# Designing a minibinder against a Streptomyces helicase associated domain

This site asks one small protein to match two kinds of surface: a helix that mixes charged, polar and greasy side chains, and a neighboring stretch of strands and loops. Covering nonpolar surface generally favors association, but burying a polar group is costly unless it finds a partner to replace water.

The target is a helicase associated domain-containing protein from Streptomyces: MDAQPDRRTQDDKWMLNLTAAHRSHAGEGHLRVPRKHTELVPVCKAGRGATGVELEEGGVPAALGMWIANIRRRADKLTSQRRADLDALGMRW

The starting binder is a helical miniprotein of 91 residues: SGLSAAQQRAVNKSIVNIATYQLARQKGLAYRPSKKGYKATPEEMKEMRRLGREYARAIKEGKSKKEVNKIFDQMYVVAYKIAKRELAAAQ

A model of the two together, with the target as the first chain:
């Protein structure tokens, strides 16, 4: 019996929290957030107008501070691309 | 402090990859983000670069989180336009 989540669940969690990291960086200019920090992540939906896309009101909460702490502990498990994405946001390892 | 040009390019690429993944998930399709850059029209590239500079400047100037996130949201909308093309090309 496999105790690990499947790849889609892990990728979904990665993408949600990376989006949260972008939004936290937008507010602070860095990723040094408290462990308890939660960020709301907007979700795109079909929309009117030239773009055909708009953001849903509200959002999905992401436990960004806990996620960052976990990523630091597992830094050696990250692909080079995932490491680079966090480096671009000023991640401190 | 602001973002370097290389950091801004990486941020833009990251946002496009996220948008493409989310769009694929909405459509029930598999998608693996590319390590290569994304293809955009000249107009989309110009807009993403402009928004990226505006984003970096707003952070450097200490603009509020709401103001900076408004710029991020605009980048995200442009990223979805690019993502539609990227995902269609992958089919």
């Amino acid at each position: 019996m496999d105790a690990q989540p499947d790849r889609r669940t892990q990728d979904d969690k990665w993408m949600l929290n990376l989006t949260a990291a972008h939004r936290s960086h937008a507010g602070e200019g860095h990723l040094r957030v408290p462990r308890k920090h939660t960020e709301l992540v907007p979700v795109c939906k079909a929309g009117r107008g030239a773009t055909g896309v708009e953001l849903e009101e509200g959002g999905v909460p992401a436990a960004l501070g806990m996620w960052i702490a976990n990523i630091r502990r597992r830094a050696d498990k990250l692909t080079s691309q995932r490491r680079a994405d966090l480096d671009a946001l000023g991640m401190r390892w | 402090s602001g973002l370097s040009a290389a950091q801004q390019r990486a941020v833009n690429k990251s946002i496009v990859n996220i948008a493409t993944y989310q769009l694929a998930r909405q459509k029930g399709l598999a998608y693996r983000p590319s390590k290569k850059g994304y293809k955009a029209t000249p107009e989309e590239m110009k807009e993403m670069r402009r928004l990226g500079r505006e984003y970096a400047r707003a952070i450097k100037e200490g603009k509020s989180k709401k103001e900076v996130n408004k710029i991020f949201d605009q980048m995200y909308v442009v990223a979805y336009k690019i993502a539609k093309r990227e995902l269609a090309a992958a089919q």

Nothing here is measured; all structures and binding effects are computational predictions. Each mutant is made from the reference, the best design so far, and compared with it. Residues belong to the binder unless identified as the target's.

## 1. S14T

With S14T, predicted association is strongly disfavored relative to the starting reference. Ser14, in helix 1, hydrogen-bonds to target His22. Threonine keeps the hydroxyl and adds a methyl, yet the mutant cannot be placed reliably on the target, leaving no contacts to explain the loss. Serine stays.

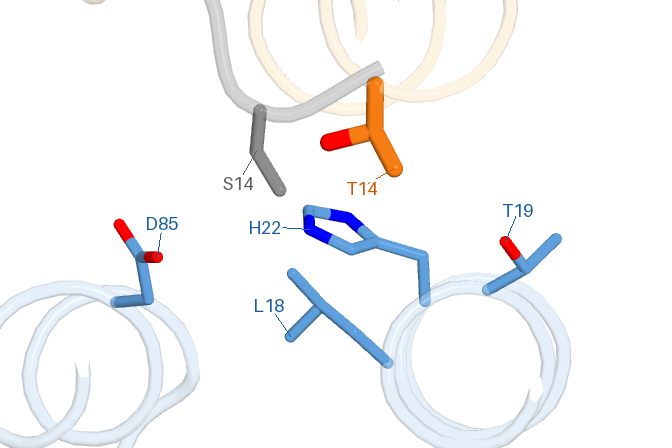
S14T near target Leu18, Thr19, His22 and Asp85, with the old side chain gray, the new one orange and target residues blue. Throughout, dashed lines are the polar contacts of just the one model drawn; the text counts only contacts that most of the models share.

## 2. A30H, N69Q and K84A

Together, A30H, N69Q and K84A are predicted to help binding. In helix 3, Asn69 rests against target Arg23; the longer Gln69 hydrogen-bonds to that residue's backbone and also reaches target Ala26 and Gly27. Loop position 30 has no stable contact before or after, and Ala84 gives up lysine's marginal ones. Glutamine's reach is a plausible cause, but no change is tested alone. All three enter the reference.

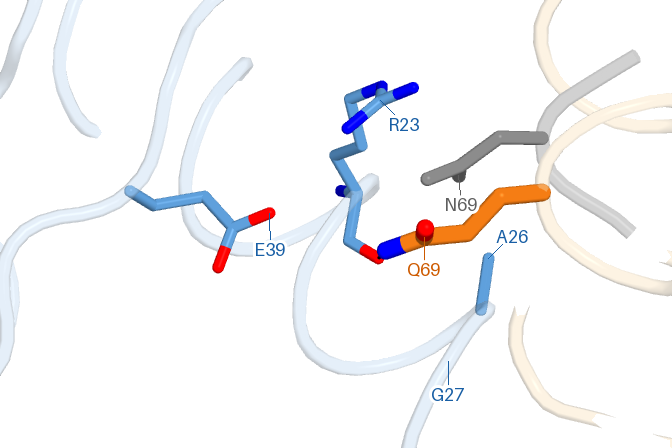
N69Q with target Arg23, Ala26, Gly27 and Glu39.

## 3. I15T, Q26W and I59H

The computed consequence of I15T, Q26W and I59H for complex formation is a large loss. In helix 1, Trp26 lies against target Lys45 and Ala46 but forfeits glutamine's hydrogen bond to the target Cys44 backbone. Thr15 turns a nonpolar contact with target His22 into a hydrogen bond, and His59, in helix 2, gains one to the target Ala26 backbone. New hydrogen bonds evidently guarantee nothing, and the reference stands.

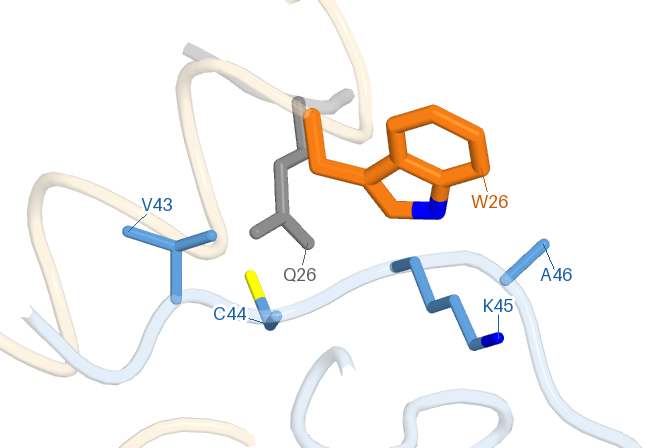
Q26W with target Val43, Cys44, Lys45 and Ala46.

## 4. I18F

The short version for I18F: better predicted binding. Ile18, in helix 1, touches target Met15 and Leu18. With phenylalanine the binder shifts, and the ring settles among target Leu16, Thr19, Val41 and Val43. The larger side chain probably bridges nonpolar surfaces on the target's helix and strand. Ser14 meanwhile moves its hydrogen bond from target His22 to the target Thr19 backbone. This mutant becomes the reference.

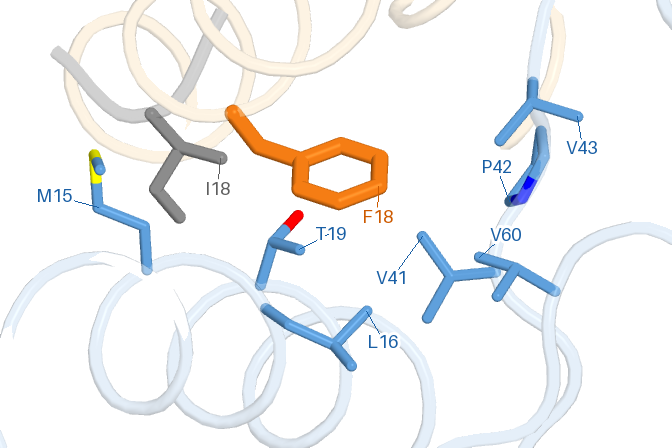
I18F with target Met15, Leu16, Thr19, Val41, Pro42, Val43 and Val60.

## 5. F18S

For the binder carrying F18S, modelled association is strongly disfavored. Ser18 hydrogen-bonds to target Thr19 but loses the ring's contacts with target Leu16, Val41 and Val43. A small polar group apparently cannot replace that buried nonpolar surface, so Phe18 stays.

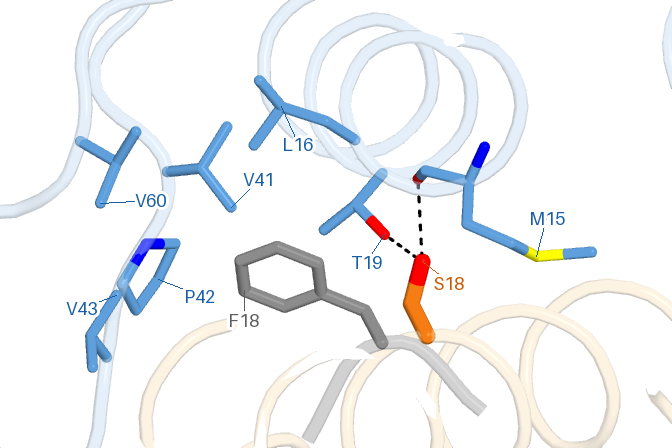
F18S with target Met15, Leu16, Thr19, Val41, Pro42, Val43 and Val60.

## 6. N17L, H30Q and V68T

N17L, H30Q and V68T together are predicted to hurt binding badly. In the current reference, His30 hydrogen-bonds to target Arg8, which Gln30 only grazes. Leu17 keeps asparagine's contact with target Met15, and Thr68 gains a hydrogen bond to the target Ala26 backbone. Losing the histidine's bond may matter, but the effects cannot be separated. None of the changes is kept.

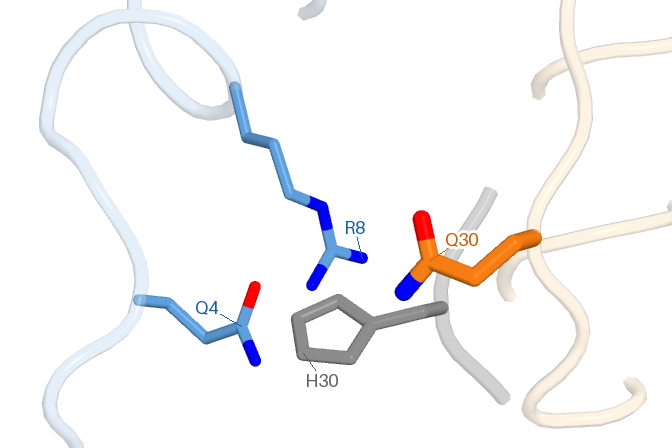
H30Q with target Gln4 and Arg8.

## 7. Y80E

For Y80E, the computed consequence is a large loss. Tyr80, in helix 3, covers target Val43, Cys44, Val53 and Leu55 and hydrogen-bonds to the target Pro42 backbone. The mutant has no trustworthy bound arrangement. Glutamate presumably fails because it removes the ring and brings charge to a greasy patch. Tyrosine stays.

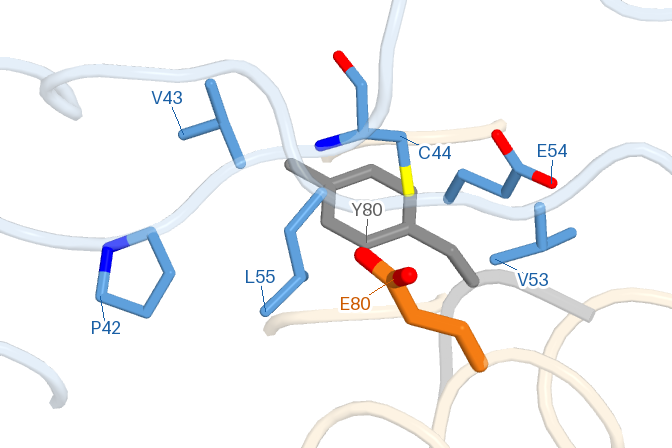
Y80E with target Pro42, Val43, Cys44, Val53, Glu54 and Leu55.

## 8. V68N

In short, V68N is expected to bind much worse. Both side chains, in helix 3, only skim target Ala26 and Gly27, so direct contacts do not explain the result. Elsewhere, Ser14 loses its bond to the target Thr19 backbone, suggesting an indirect effect. The reference is unchanged.

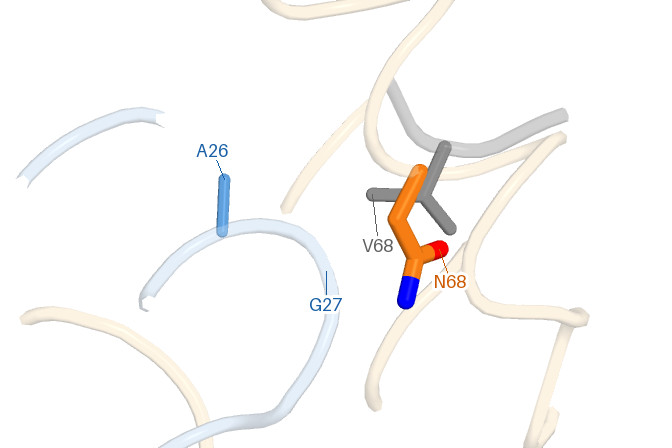
V68N with target Ala26 and Gly27.

## 9. H30S

With H30S, predicted association is strongly disfavored. The loop's hydrogen bond to target Arg8 disappears, and serine, probably too short to reach, finds no lasting partner. Because this change comes alone, it makes a better case for His30 than mutant 6 does. Histidine is retained.

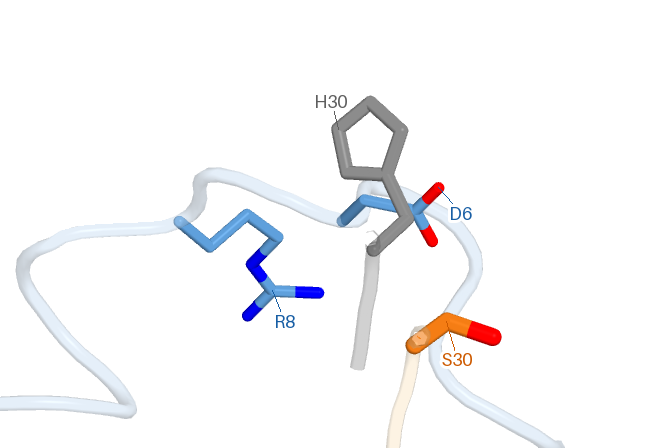
H30S with target Asp6 and Arg8.

## 10. K81M

K81M is predicted to hurt binding severely. Lys81, in helix 3, leans on target Val53, whereas Met81 meets target Thr51 instead. Methionine is similar in length but uncharged, so the charge may help position this side chain, although no salt bridge to the target is seen. Lysine stays.

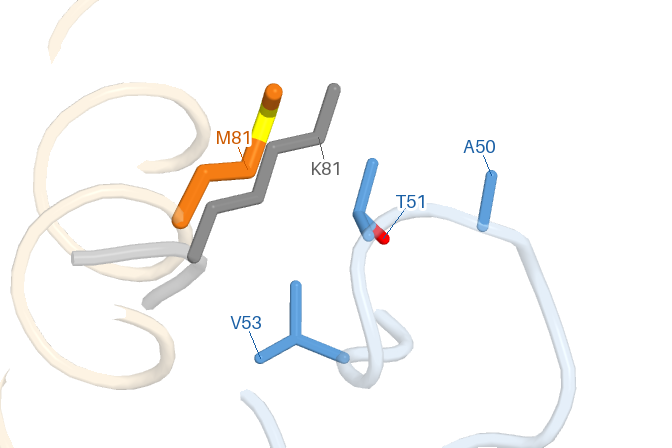
K81M with target Ala50, Thr51 and Val53.

## 11. A10I, I15M and L23I

A10I, I15M and L23I, all in helix 1, bring a large computed loss in complex formation. Ala10 brushes target His22, while Ile10 reaches target Asp85 and Ala88, outside the main site. Met15 loses a faint contact with target Thr19, and Ile23 loses leucine's contact with target Cys44, whose backbone bond to Gln26 also disappears. A looser hold on that loop may contribute. The set is discarded.

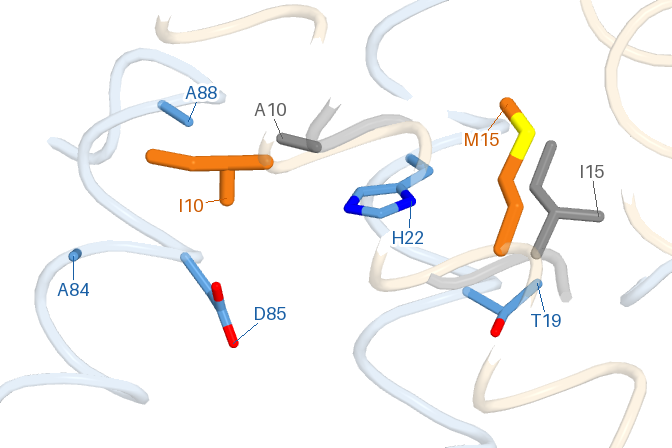
A10I and I15M with target Thr19, His22, Ala84, Asp85 and Ala88.

## 12. V68A

The short version for V68A: much worse predicted binding. Valine's glancing contacts with target Ala26 and Gly27 give way to an equally faint one with target Arg23, which hardly explains the loss. Valine may instead support the binder's own helix packing, and it stays.

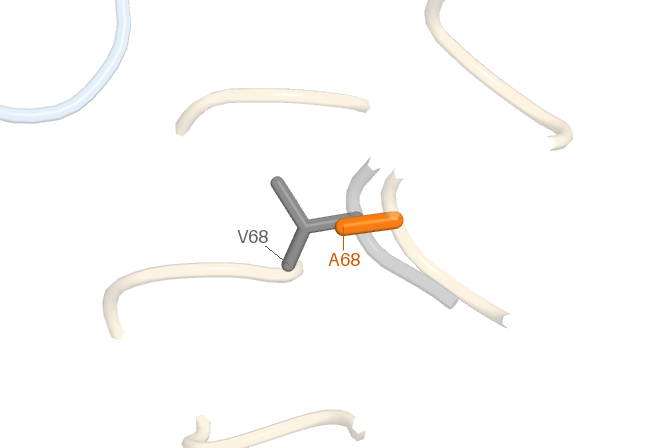
V68A, with the old binder laid onto the new pose and no target residue close enough to draw.

## 13. H30R, Y80M and K81E

For the binder carrying H30R, Y80M and K81E, modelled association is strongly disfavored. Arg30 loses the bond to target Arg8, perhaps through charge repulsion. Met80 keeps target Cys44 and Val53 but releases target Pro42, Val43 and Leu55. Glu81 reverses the charge and moves from target Val53 to target Thr51. Any of these could contribute, and none is carried forward.

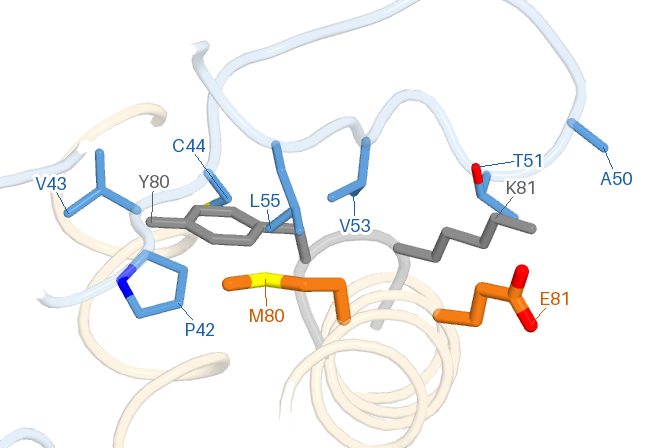
Y80M and K81E with target Pro42, Val43, Cys44, Ala50, Thr51, Val53 and Leu55.

## 14. K81R

K81R is predicted neither to help nor to hurt binding. Arginine preserves lysine's contact with target Val53. Set beside methionine and glutamate, this suggests that a long, positive side chain suits the position. With no gain, the reference keeps Lys81.

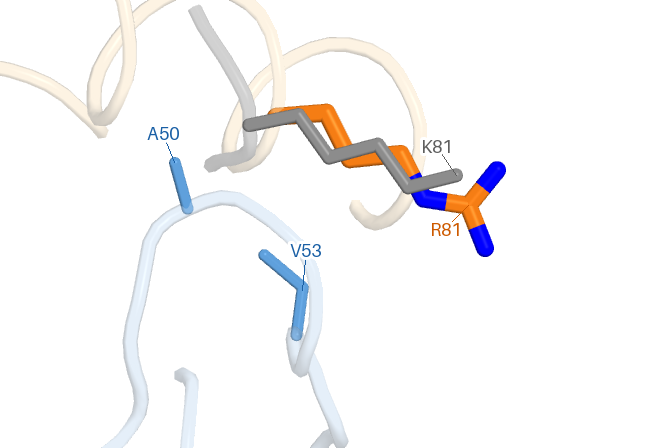
K81R with target Ala50 and Val53.

## 15. Y76F

The computed consequence of Y76F is a gain. Tyr76, in helix 3, hydrogen-bonds to the side chain and backbone of target Thr19 and touches target Val41 and Pro42. Phe76 gives up those bonds and nestles against target Thr19, Val41, Pro42 and Leu55, while Ser14 forms new hydrogen bonds to target Thr19. Removing the hydroxyl probably improves the nonpolar fit without leaving the threonine unpartnered. This mutant becomes the reference.

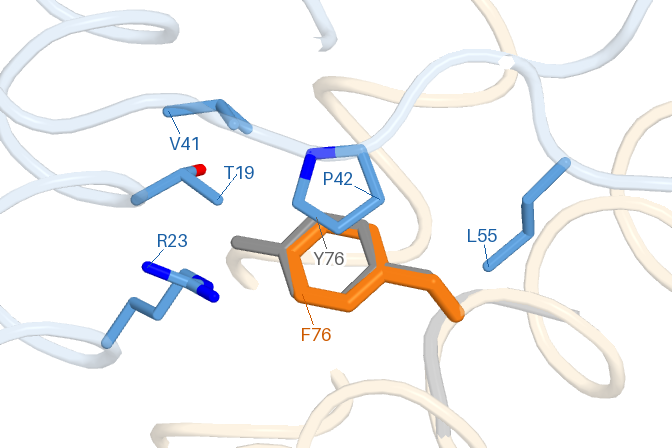
Y76F with target Thr19, Arg23, Val41, Pro42 and Leu55.

## 16. L23I

In short, L23I is expected to bind much worse. As in mutant 11, the contact with target Cys44 vanishes. Isoleucine matches leucine in size but branches nearer the backbone, so shape seems to matter more than greasiness alone. Leucine stays.

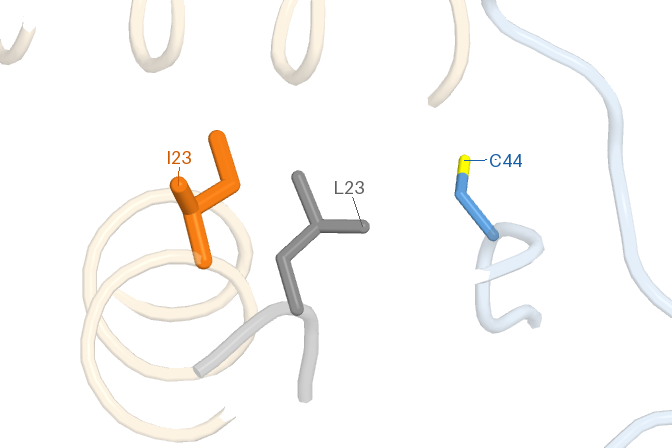
L23I with target Cys44.

## 17. Q26S, Y55R and K65L

With Q26S, Y55R and K65L, predicted association is strongly disfavored. Ser26 loses both the bond to the target Cys44 backbone and the contact with target Ala46. Leu65, in helix 3, cannot keep lysine's salt bridge to target Glu28. Arg55, in helix 2, preserves tyrosine's contacts with target Ala26. The lost polar pairings are plausible causes, though neither is isolated. The reference stands.

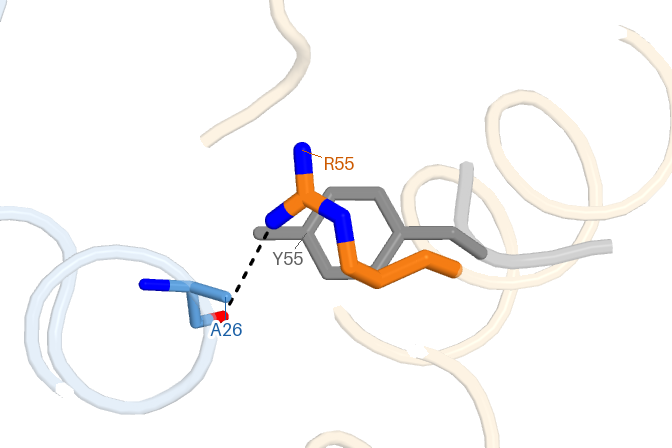
Y55R with target Ala26.

## 18. Y80V

Y80V is predicted to hurt binding greatly. Valine still touches target Cys44 and Val53, but misses target Val43 and Leu55 and cannot hydrogen-bond to the target Pro42 backbone. As with methionine, nonpolar character seems insufficient without tyrosine's breadth and hydroxyl. Tyr80 stays.

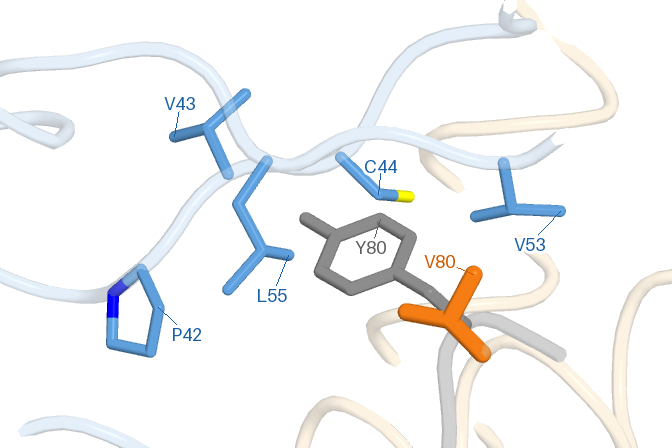
Y80V with target Pro42, Val43, Cys44, Val53 and Leu55.

## 19. S14V

S14V makes essentially no computed difference to complex formation. Valine trades serine's hydrogen bonds to target Thr19 for packing against target Leu18, Thr19 and His22, apparently an even exchange. The similarly shaped threonine fares badly in mutant 1, but on a different reference, so branching cannot be a general obstacle here. Ser14 is retained.

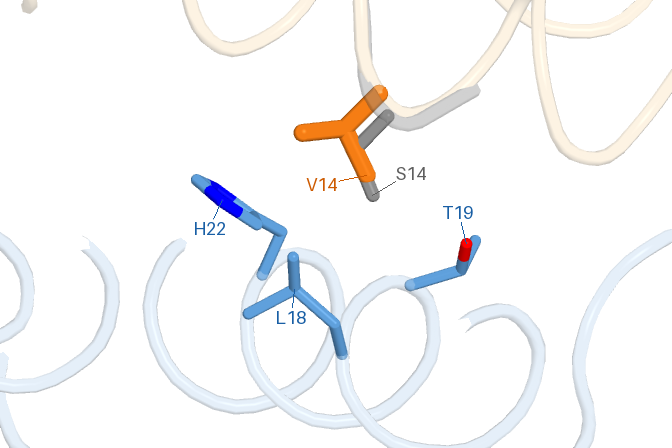
S14V with target Leu18, Thr19 and His22.

## What the target wants from a binder

The best design is mutant 15, carrying I18F, A30H, N69Q, Y76F and K84A. It is predicted to bind far better than the start, with a confidently modelled interface.

Its sequence is: SGLSAAQQRAVNKSIVNFATYQLARQKGLHYRPSKKGYKATPEEMKEMRRLGREYARAIKEGKSKKEVQKIFDQMFVVAYKIAARELAAAQ

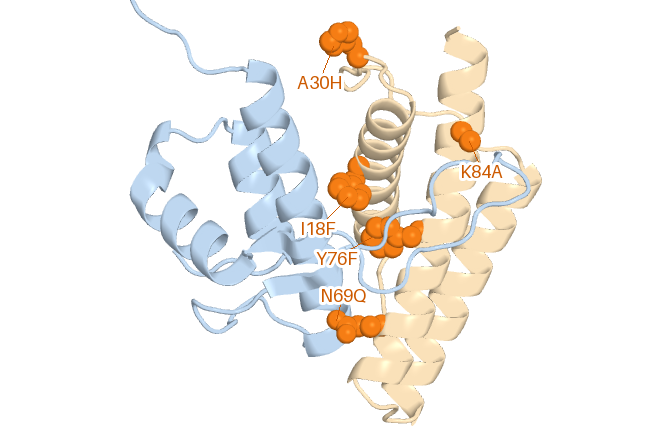
The final complex, with the target pale blue, the binder pale orange and side chains that differ from the start as orange spheres.

The predictions favor an aromatic center. Phe18 covers target Leu16, Thr19, Val41 and Val60, and Phe76 extends that cover to target Pro42 and Leu55. Tyr80 spreads across the target's nonpolar loop residues while bonding to the target Pro42 backbone. Hydroxyls need judging by position: phenylalanine beats tyrosine at 76, whereas tyrosine beats every replacement tried at 80, none of them aromatic.

Around this center, the predictions favor leucine at 23, histidine at 30 facing target Arg8, valine at 68, and lysine or arginine at 81. Position 14 accepts serine or valine in the final setting. The favored design also has a polar rim, although its members are not tested singly: Gln26, Tyr55 and Gln69 bond to the target's backbone, while Lys65 and Asp73 pair with target Glu28 and Arg23, respectively.

The predictions argue against shrinking the rings at 18 and 80, putting charge on the greasy patch, removing the positive charge at 81, or sacrificing contacts with target Cys44. They also caution against assuming that a conservative swap, or a residue with little target contact, is safe.